# Designing a minibinder for a DUF3168 protein

The target is a DUF3168 domain-containing protein from Alphaproteobacteria.

Target sequence: MGKIERWIRQKLGSAVAAGSGEWAASPPSNFGQPIYKFADGSMTLTLSELGFSYDGPTPGIERRYDEVEALELAPLENIMRLRGDLNAPITIGVIIRGASVPVEMRWPLRVYSNVATVLDRIVRELA

Starting binder: MSREEMFVEMIRNLMKKYKDDVKNLYFILSLIEFLIERVKSEETRKEFKELKKEVEEEIKELEQ

The two are predicted to dock like this:
């Protein structure tokens, strides 16, 4: 088991146990073995060995982790403005290596912290 | 009240609102863990660690 898969399983284990997303069982893709899948209304996330895919109200993202320079996480003030509304959308910017404009994911507050935390470490430390 | 202490109060309000709701308590727990790594005040971080323990205990009771 690779270090990225180990991190995904370690970080999201409690969430899957609580019914927030599921471990993937799909065949391998260009990003290797899918590991974790999450859907919430119109938003979906798939985390695989080498990359991830996002579909939502913003344009879809399919990228290898090593194509991502950094995540732009929401300033804490933006989270505070939501006043605890777990359905409120928050943006994660995805800075692609060599691109001039970040692409965006939008997530409700209830899942934002898991998505941000799991992807941020992958991008910064593991990929 | 400092900006970071306003997050503590937000979390307490979420814990009250979603009392007995295991799924949303797990989301609150994840948010607490996210904030622990981002607050600058050690005093506020300690408050979040205490709230984390409270949420974990509530989840444990509800799942048993």
């Amino acid at each position: 088991m690779g270090k990225i898969e180990r991190w995904i399983r370690q970080k999201l284990g409690s969430a899957v146990a609580a019914g927030s997303g599921e471990w993937a069982a799909s065949p391998p893709s260009n990003f290797g073995q899918p590991i974790y899948k999450f859907a919430d209304g119109s938003m979906t996330l798939t985390l695989s060995e080498l990359g991830f895919s996002y579909d939502g109200p913003t344009p879809g993202i399919e990228r290898r982790y090593d194509e991502v320079e950094a995540l732009e996480l929401a300033p804490l003030e933006n989270i505070m403005r939501l006043r605890g509304d777990l359905n409120a959308p928050i943006t994660i910017g995805v800075i692609i290596r060599g691109a001039s404009v970040p692409v965006e994911m939008r997530w409700p507050l209830r899942v934002y912290s898991n998505v941000a935390t799991v992807l941020d470490r992958i991008v910064r430390e593991l990929a | 009240m400092s900006r970071e202490e306003m997050f503590v109060e937000m979390i307490r309000n979420l814990m009250k609102k979603y009392k007995d709701d295991v799924k949303n308590l797990y989301f609150i727990l994840s948010l607490i863990e996210f904030l622990i790594e981002r607050v600058k005040s050690e005093e506020t971080r300690k408050e979040f660690k205490e709230l984390k323990k409270e949420v974990e205990e509530e989840i444990k009771e509800l799942e048993q």

All structures and binding effects here are computed rather than measured, and may be mistaken.

## F27E

Problem: With the starting binder as the reference, what does F27E in its helix 2 do?

Solution: The modelled interface deteriorates. F27 rests against target S20 and R110, whereas the mutant has no reliable placement. Glutamate could in principle pair with arginine, but in this sequence it apparently fails to make up for the ring.

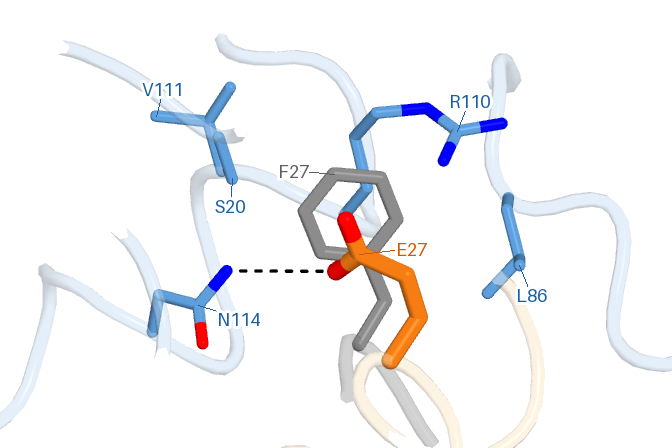
F27E near target S20 and R110, with the old side chain gray, the new one orange and target residues blue. Here and below, any dashes link polar atoms that lie close in one sampled model; the description keeps to bonds found in a majority of the models.

## F7Q and L35H

Problem: What happens when F7Q in helix 1 and L35H in helix 2 introduce polar groups?

Solution: Predicted binding is much weaker. F7 lies against target L76, I79 and M80, while L35 only grazes L76. The mutant's position is uncertain. Glutamine probably suits this hydrophobic patch poorly, though either substitution could be responsible.

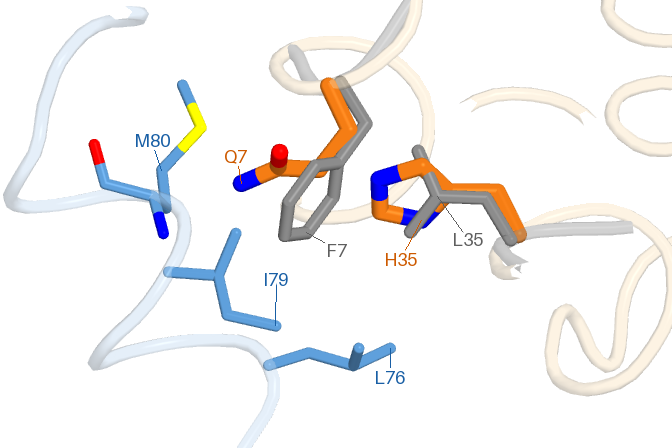
F7Q and L35H, overlaid on the reference pose, with target L76, I79 and M80.

## N24Q and R38L

Problem: How does helix 2 take a longer amide, N24Q, together with an uncharged side chain, R38L?

Solution: The modelled interface deteriorates sharply. In the reference, N24 touches target L86 and R38 touches target L76. With no dependable pose for the mutant, the contacts cannot apportion the loss.

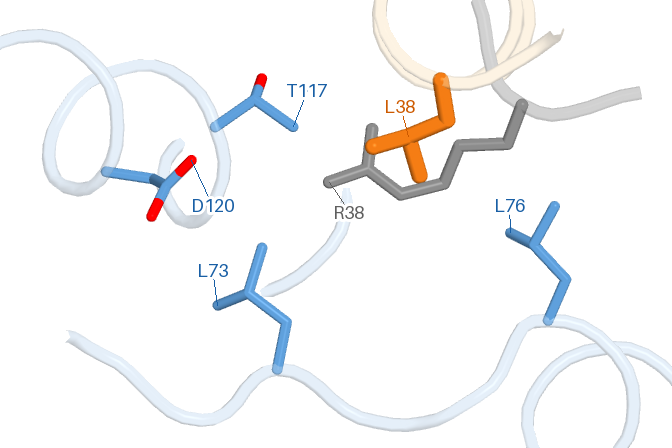
R38L with target L73, L76 and D120.

## R38W

Problem: What about R38W alone?

Solution: Predicted binding is far weaker, and the binder's placement is unresolved. Arginine offers target L76 a flexible carbon chain ending in a charge. Tryptophan may be too rigid and bulky here, or the charge may be missed.

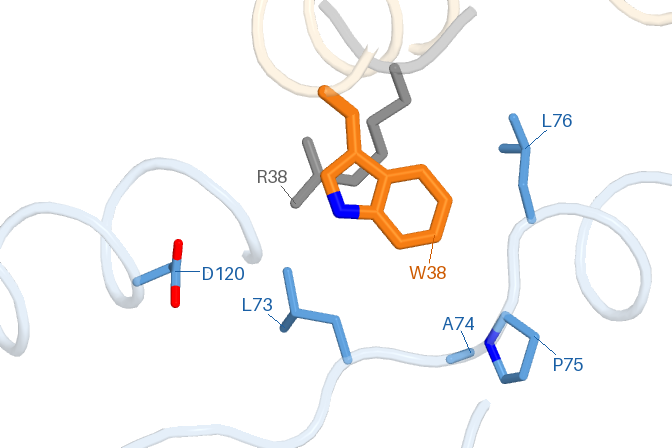
R38W with target L73, L76 and D120.

## M10H

Problem: What follows from placing an imidazole ring in helix 1 with M10H?

Solution: The modelled interface deteriorates. M10 covers target G84, while the mutant cannot be placed with confidence. Glycine leaves its backbone exposed, and flexible, nonpolar methionine plausibly fits over it better than a polar ring.

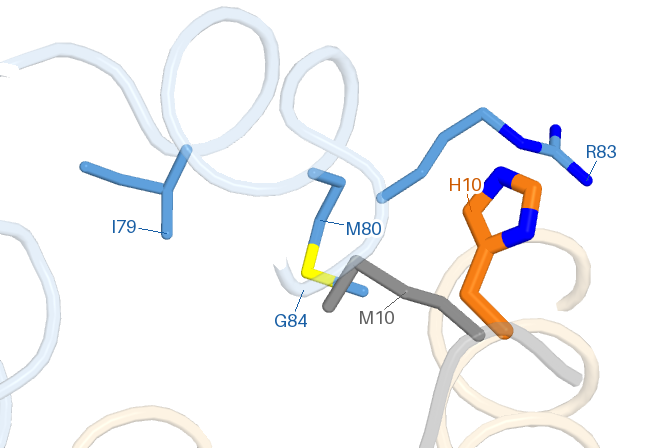
M10H with target M80, R83 and G84.

## L14K

Problem: One turn along, what is the effect of L14K?

Solution: Predicted binding becomes much weaker. L14 nestles against target G84 and L86, but no trustworthy pose emerges with lysine. Bringing a charge into this nonpolar contact is probably costly.

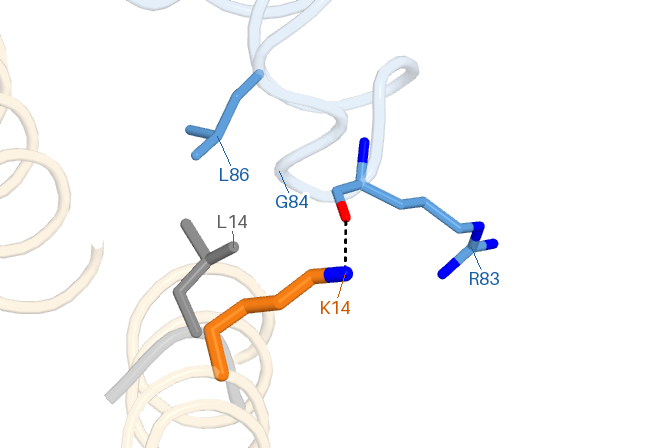
L14K with target R83, G84 and L86.

## R3Y and F34A

Problem: R3Y adds a ring to helix 1 and F34A removes one from helix 2. What is the net result?

Solution: The modelled interface deteriorates greatly, leaving the pose in doubt. R3 forms a salt bridge with target E77, and F34 sits against target Y112 and S113. Tyrosine cannot supply the charge and alanine likely leaves a gap, but this mutant does not separate the two effects.

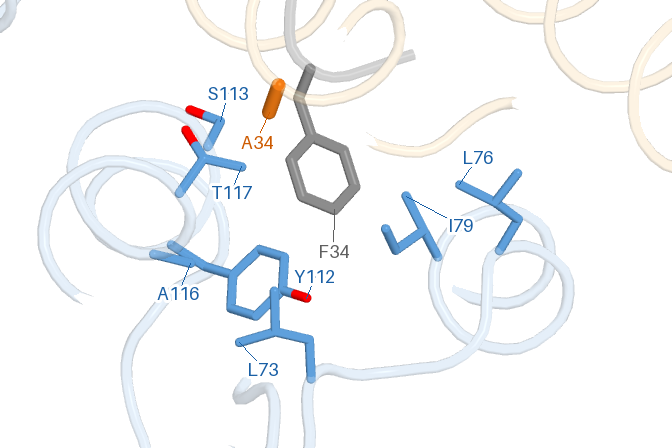
F34A with target I79, Y112 and S113.

## M10R

Problem: How does a long, positive side chain fare in M10R?

Solution: Predicted binding is weaker. The methionine contact with target G84 gives way to an uncertain pose. As with histidine, the result suggests that this spot prefers a nonpolar side chain.

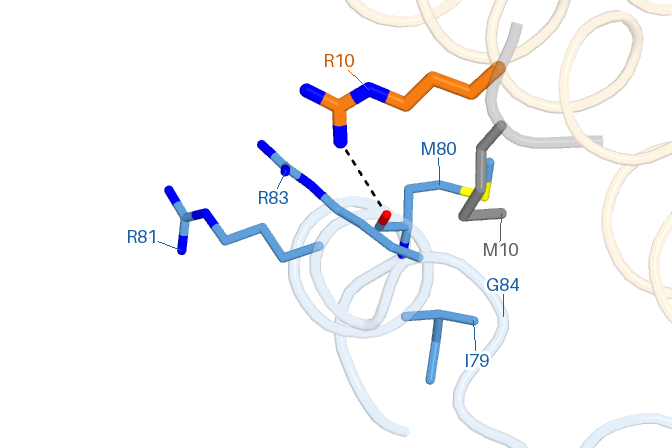
M10R with target M80, R83 and G84.

## M6F and F7L

Problem: What happens when M6F and F7L shift an aromatic ring one position along helix 1?

Solution: The modelled interface improves greatly, and this mutant becomes the reference. M6 touches target M80, whereas F6 has no persistent contact in this model. L7 retains target L76 and M80 but gives up F7's contact with I79. Elsewhere, binder R3 gains M80 and binder N24 hydrogen bonds to target R110. The smaller leucine may let the helices settle better, although neither substitution is tested alone.

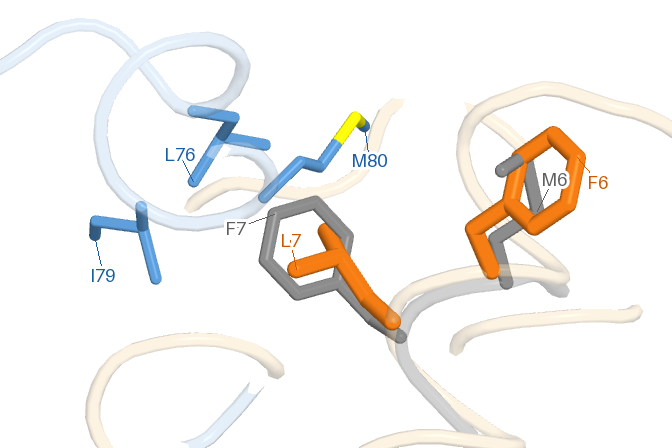
M6F and F7L with target L76, I79 and M80.

## M10E and K23E

Problem: What do two acidic substitutions, M10E in helix 1 and K23E in helix 2, do to this reference?

Solution: Predicted binding is far weaker, with no reliable arrangement. M10 covers target G84, while K23 only brushes target A18 and G19. Another polar replacement for M10 fits the earlier pattern, but the charge reversal at 23 may contribute.

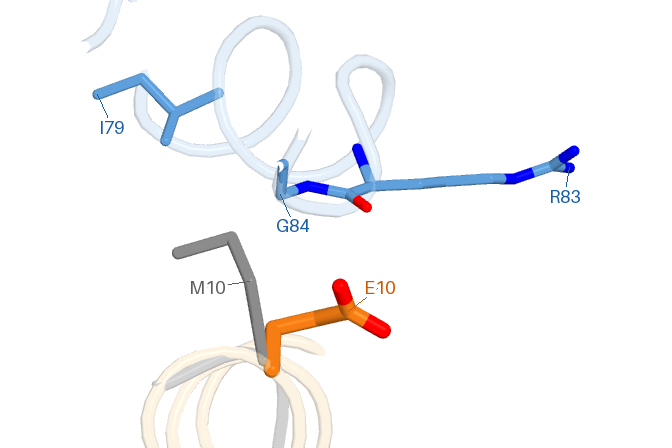
M10E, overlaid on the reference pose, with target I79, R83 and G84.

## F34K

Problem: How does the binder respond to F34K?

Solution: The modelled interface deteriorates severely. F34 now contacts target L73, I79, Y112 and S113, and the lysine mutant finds no convincing pose. A slender, charged chain is probably a poor filler for this largely hydrophobic site.

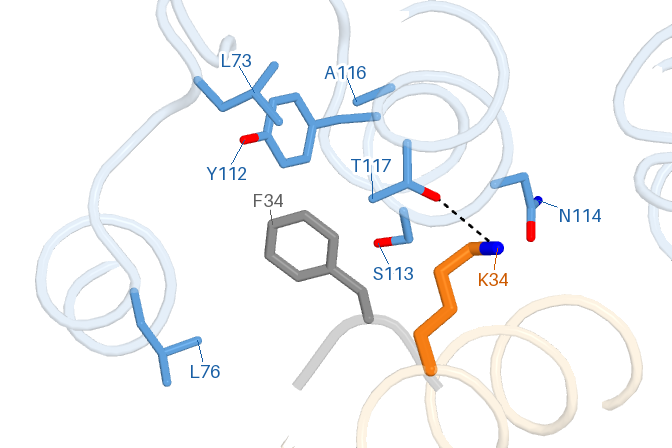
F34K with target L73, Y112 and S113.

## F34Y

Problem: And if F34Y adds just a hydroxyl?

Solution: Predicted binding is stronger, so F34Y joins the reference. Y34 keeps the contacts with target I79, Y112 and S113 and adds a hydrogen bond to Y112. Its L73 contact drops out in this model, as does binder R38's contact with target L76. The gain likely comes from keeping the ring while adding a polar anchor.

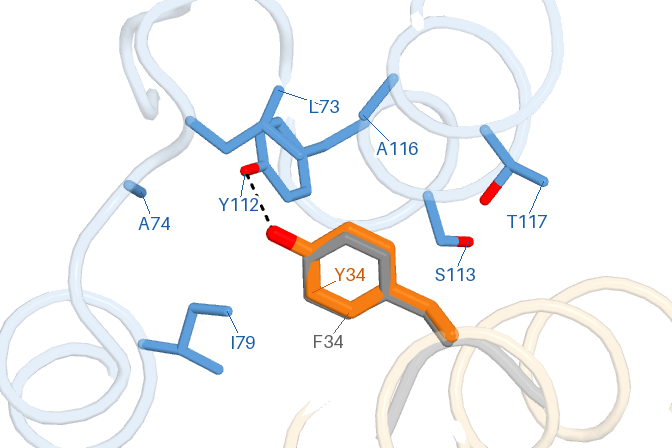
F34Y with target I79, Y112 and S113.

## R3Y

Problem: What does R3Y do on its own?

Solution: Predicted binding is essentially unchanged, and the reference keeps R3. Arginine touches target M80, while tyrosine spreads over L76, E77 and M80. Binder L7, M10 and R38 also pick up target I79, R83 and L76, respectively. These extra contacts bring no clear benefit. The tolerance points to F34A as the likelier cause of the earlier paired loss, though the background differs.

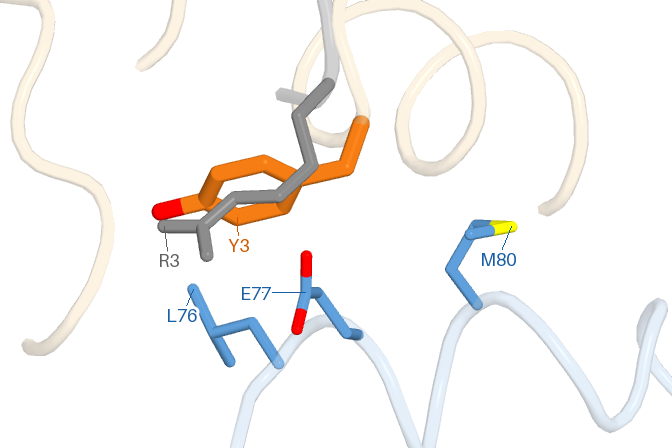
R3Y with target L76, E77 and M80.

## F27Y

Problem: What does a hydroxyl do at another ring, in F27Y?

Solution: The modelled interface holds about steady, and F27 stays. Y27 retains target S20 and R110, adds V111 and hydrogen bonds to S20, while binder R3 regains its salt bridge with target E77. The new hydrogen bond may merely replace one to water.

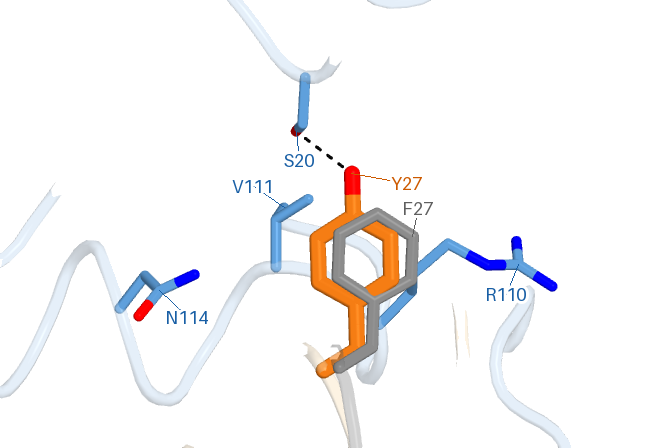
F27Y with target S20, R110 and V111.

## N24W and R38V

Problem: What comes of two hydrophobic substitutions in helix 2, N24W and R38V?

Solution: Predicted binding is much weaker. In this reference, N24 hydrogen bonds to target R110 and R38 forms a salt bridge with target D120. The mutant has no credible pose. Lost polar partners or tryptophan's bulk could each explain that.

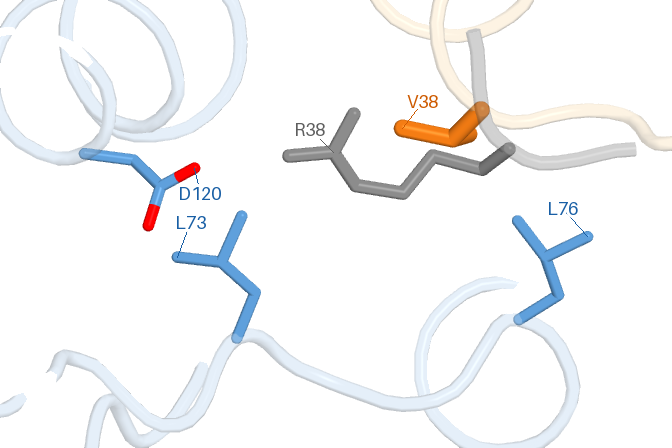
R38V with target L73, L76 and D120.

## N24T and F27E

Problem: How does F27E behave in the current reference when paired with N24T?

Solution: The modelled interface improves, and both substitutions are carried forward. T24 gives up N24's hydrogen bond to target R110 and only skims L86 and R110. E27 loses the ring's contact with target S20 but lies along R110 and forms a salt bridge with it. Binder K23 takes up S20, and R3 pairs with target E77.

Threonine may free R110 for the glutamate. However, positions 6, 7 and 34 have also changed since F27E was tried alone, so N24T cannot be singled out for the reversal.

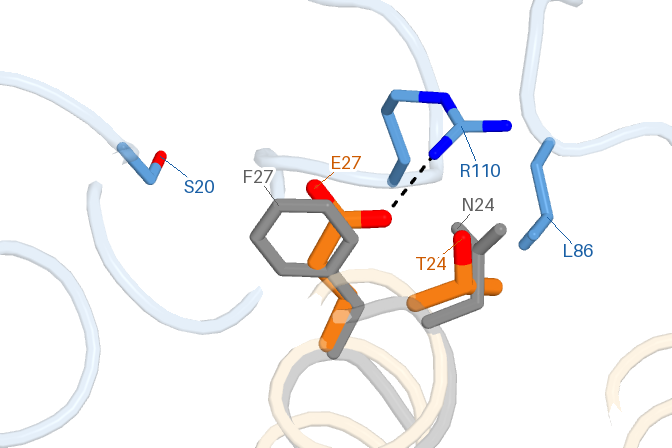
N24T and F27E with target S20, L86 and R110.

## D21N and E47Q

Problem: What is the effect of neutralizing two acids, with D21N in a loop and E47Q in helix 3?

Solution: Predicted binding stays about the same, and the reference stands. Neither position has a lasting contact with the target before or after, which probably explains the indifference.

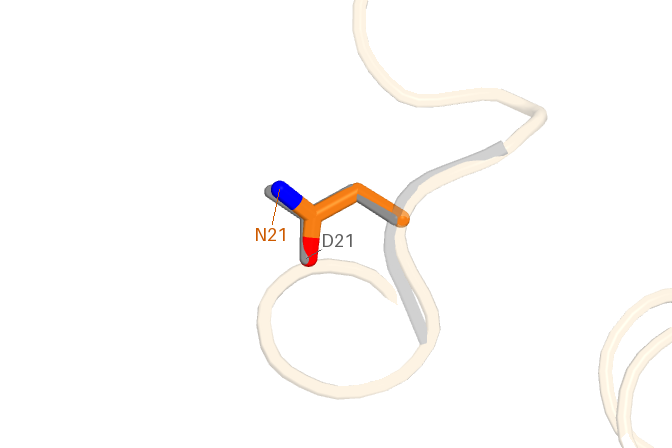
D21N, with no target residue close enough to be drawn.

## T24W and Y34I

Problem: What happens when T24W enlarges one side chain and Y34I shrinks another?

Solution: The modelled interface deteriorates heavily, and the pose becomes unreliable. T24 is only at the fringe of target L86 and R110, whereas Y34 contacts target L73, I79, Y112 and S113 and hydrogen bonds to Y112. Isoleucine offers neither ring nor hydroxyl, but tryptophan at 24 is also a suspect, having appeared in an earlier loss.

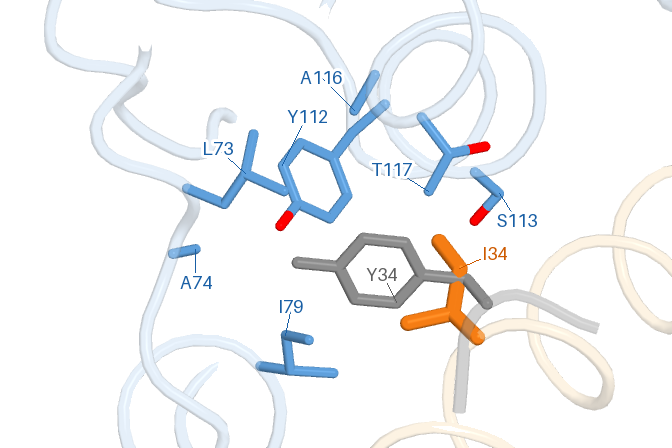
Y34I with target L73, I79, Y112 and S113.

## L14Q and Y18G

Problem: How do L14Q and Y18G in helix 1 affect the design?

Solution: Predicted binding is weaker. Q14 keeps leucine's contacts with target G84 and L86 and adds a hydrogen bond to the G84 backbone. G18 loses tyrosine's contact with L86, and binder K23 slips off target A18. The new bond seemingly cannot offset the reduced nonpolar cover, and glycine may also loosen the helix.

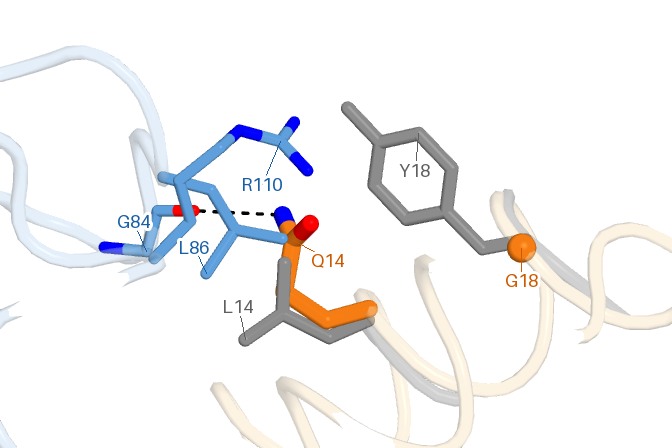
L14Q and Y18G with target G84, L86 and R110.

## What this target wants from a binder

The best design carries M6F, F7L, N24T, F27E and F34Y. Its interface is modelled with confidence, and predicted binding is far stronger than at the start.

Final binder: MSREEFLVEMIRNLMKKYKDDVKTLYEILSLIEYLIERVKSEETRKEFKELKKEVEEEIKELEQ

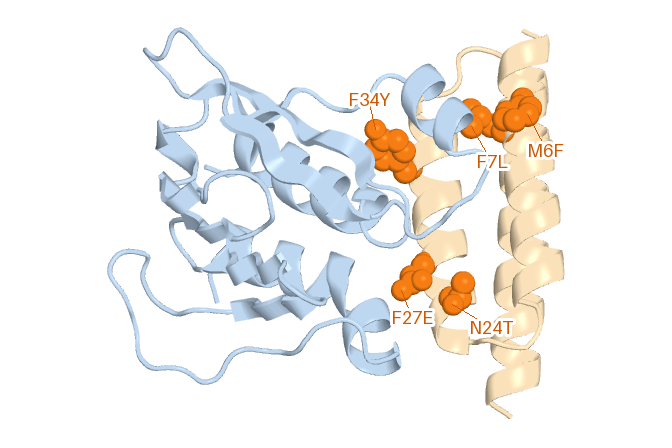
The final complex, with the target pale blue, the binder pale orange and side chains that differ from the start as orange spheres.

On binder helix 1, the predictions favor a hydrophobic face. L7 meets target L76 and M80, and F6 reaches target M80 and R83 in the final model. M10, L14 and Y18 cover the target loop at G84 and L86. Position 3, near target E77 and M80, accepts arginine or tyrosine.

On helix 2, they favor an aromatic ring at 34, preferably tyrosine, against target L73, I79, Y112 and S113. Glutamate at 27 pairs with target R110, with a gain seen only alongside T24 in the later background. Several contacts in the final model go untested: binder Y26 with target S14 and A18, S30 hydrogen bonding to S113 and N114, L31 with L109 and S113, and the E33 salt bridge with K11.

The predictions argue against polar or charged residues at 10, lysine at 14 and losing the ring at 34. Paired substitutions also counsel caution with glutamine at 7, glycine at 18 and tryptophan at 24. Arginine is the safer choice at 38: every mutant with a hydrophobic replacement there fares much worse, although R38 is not among the final model's steady contacts.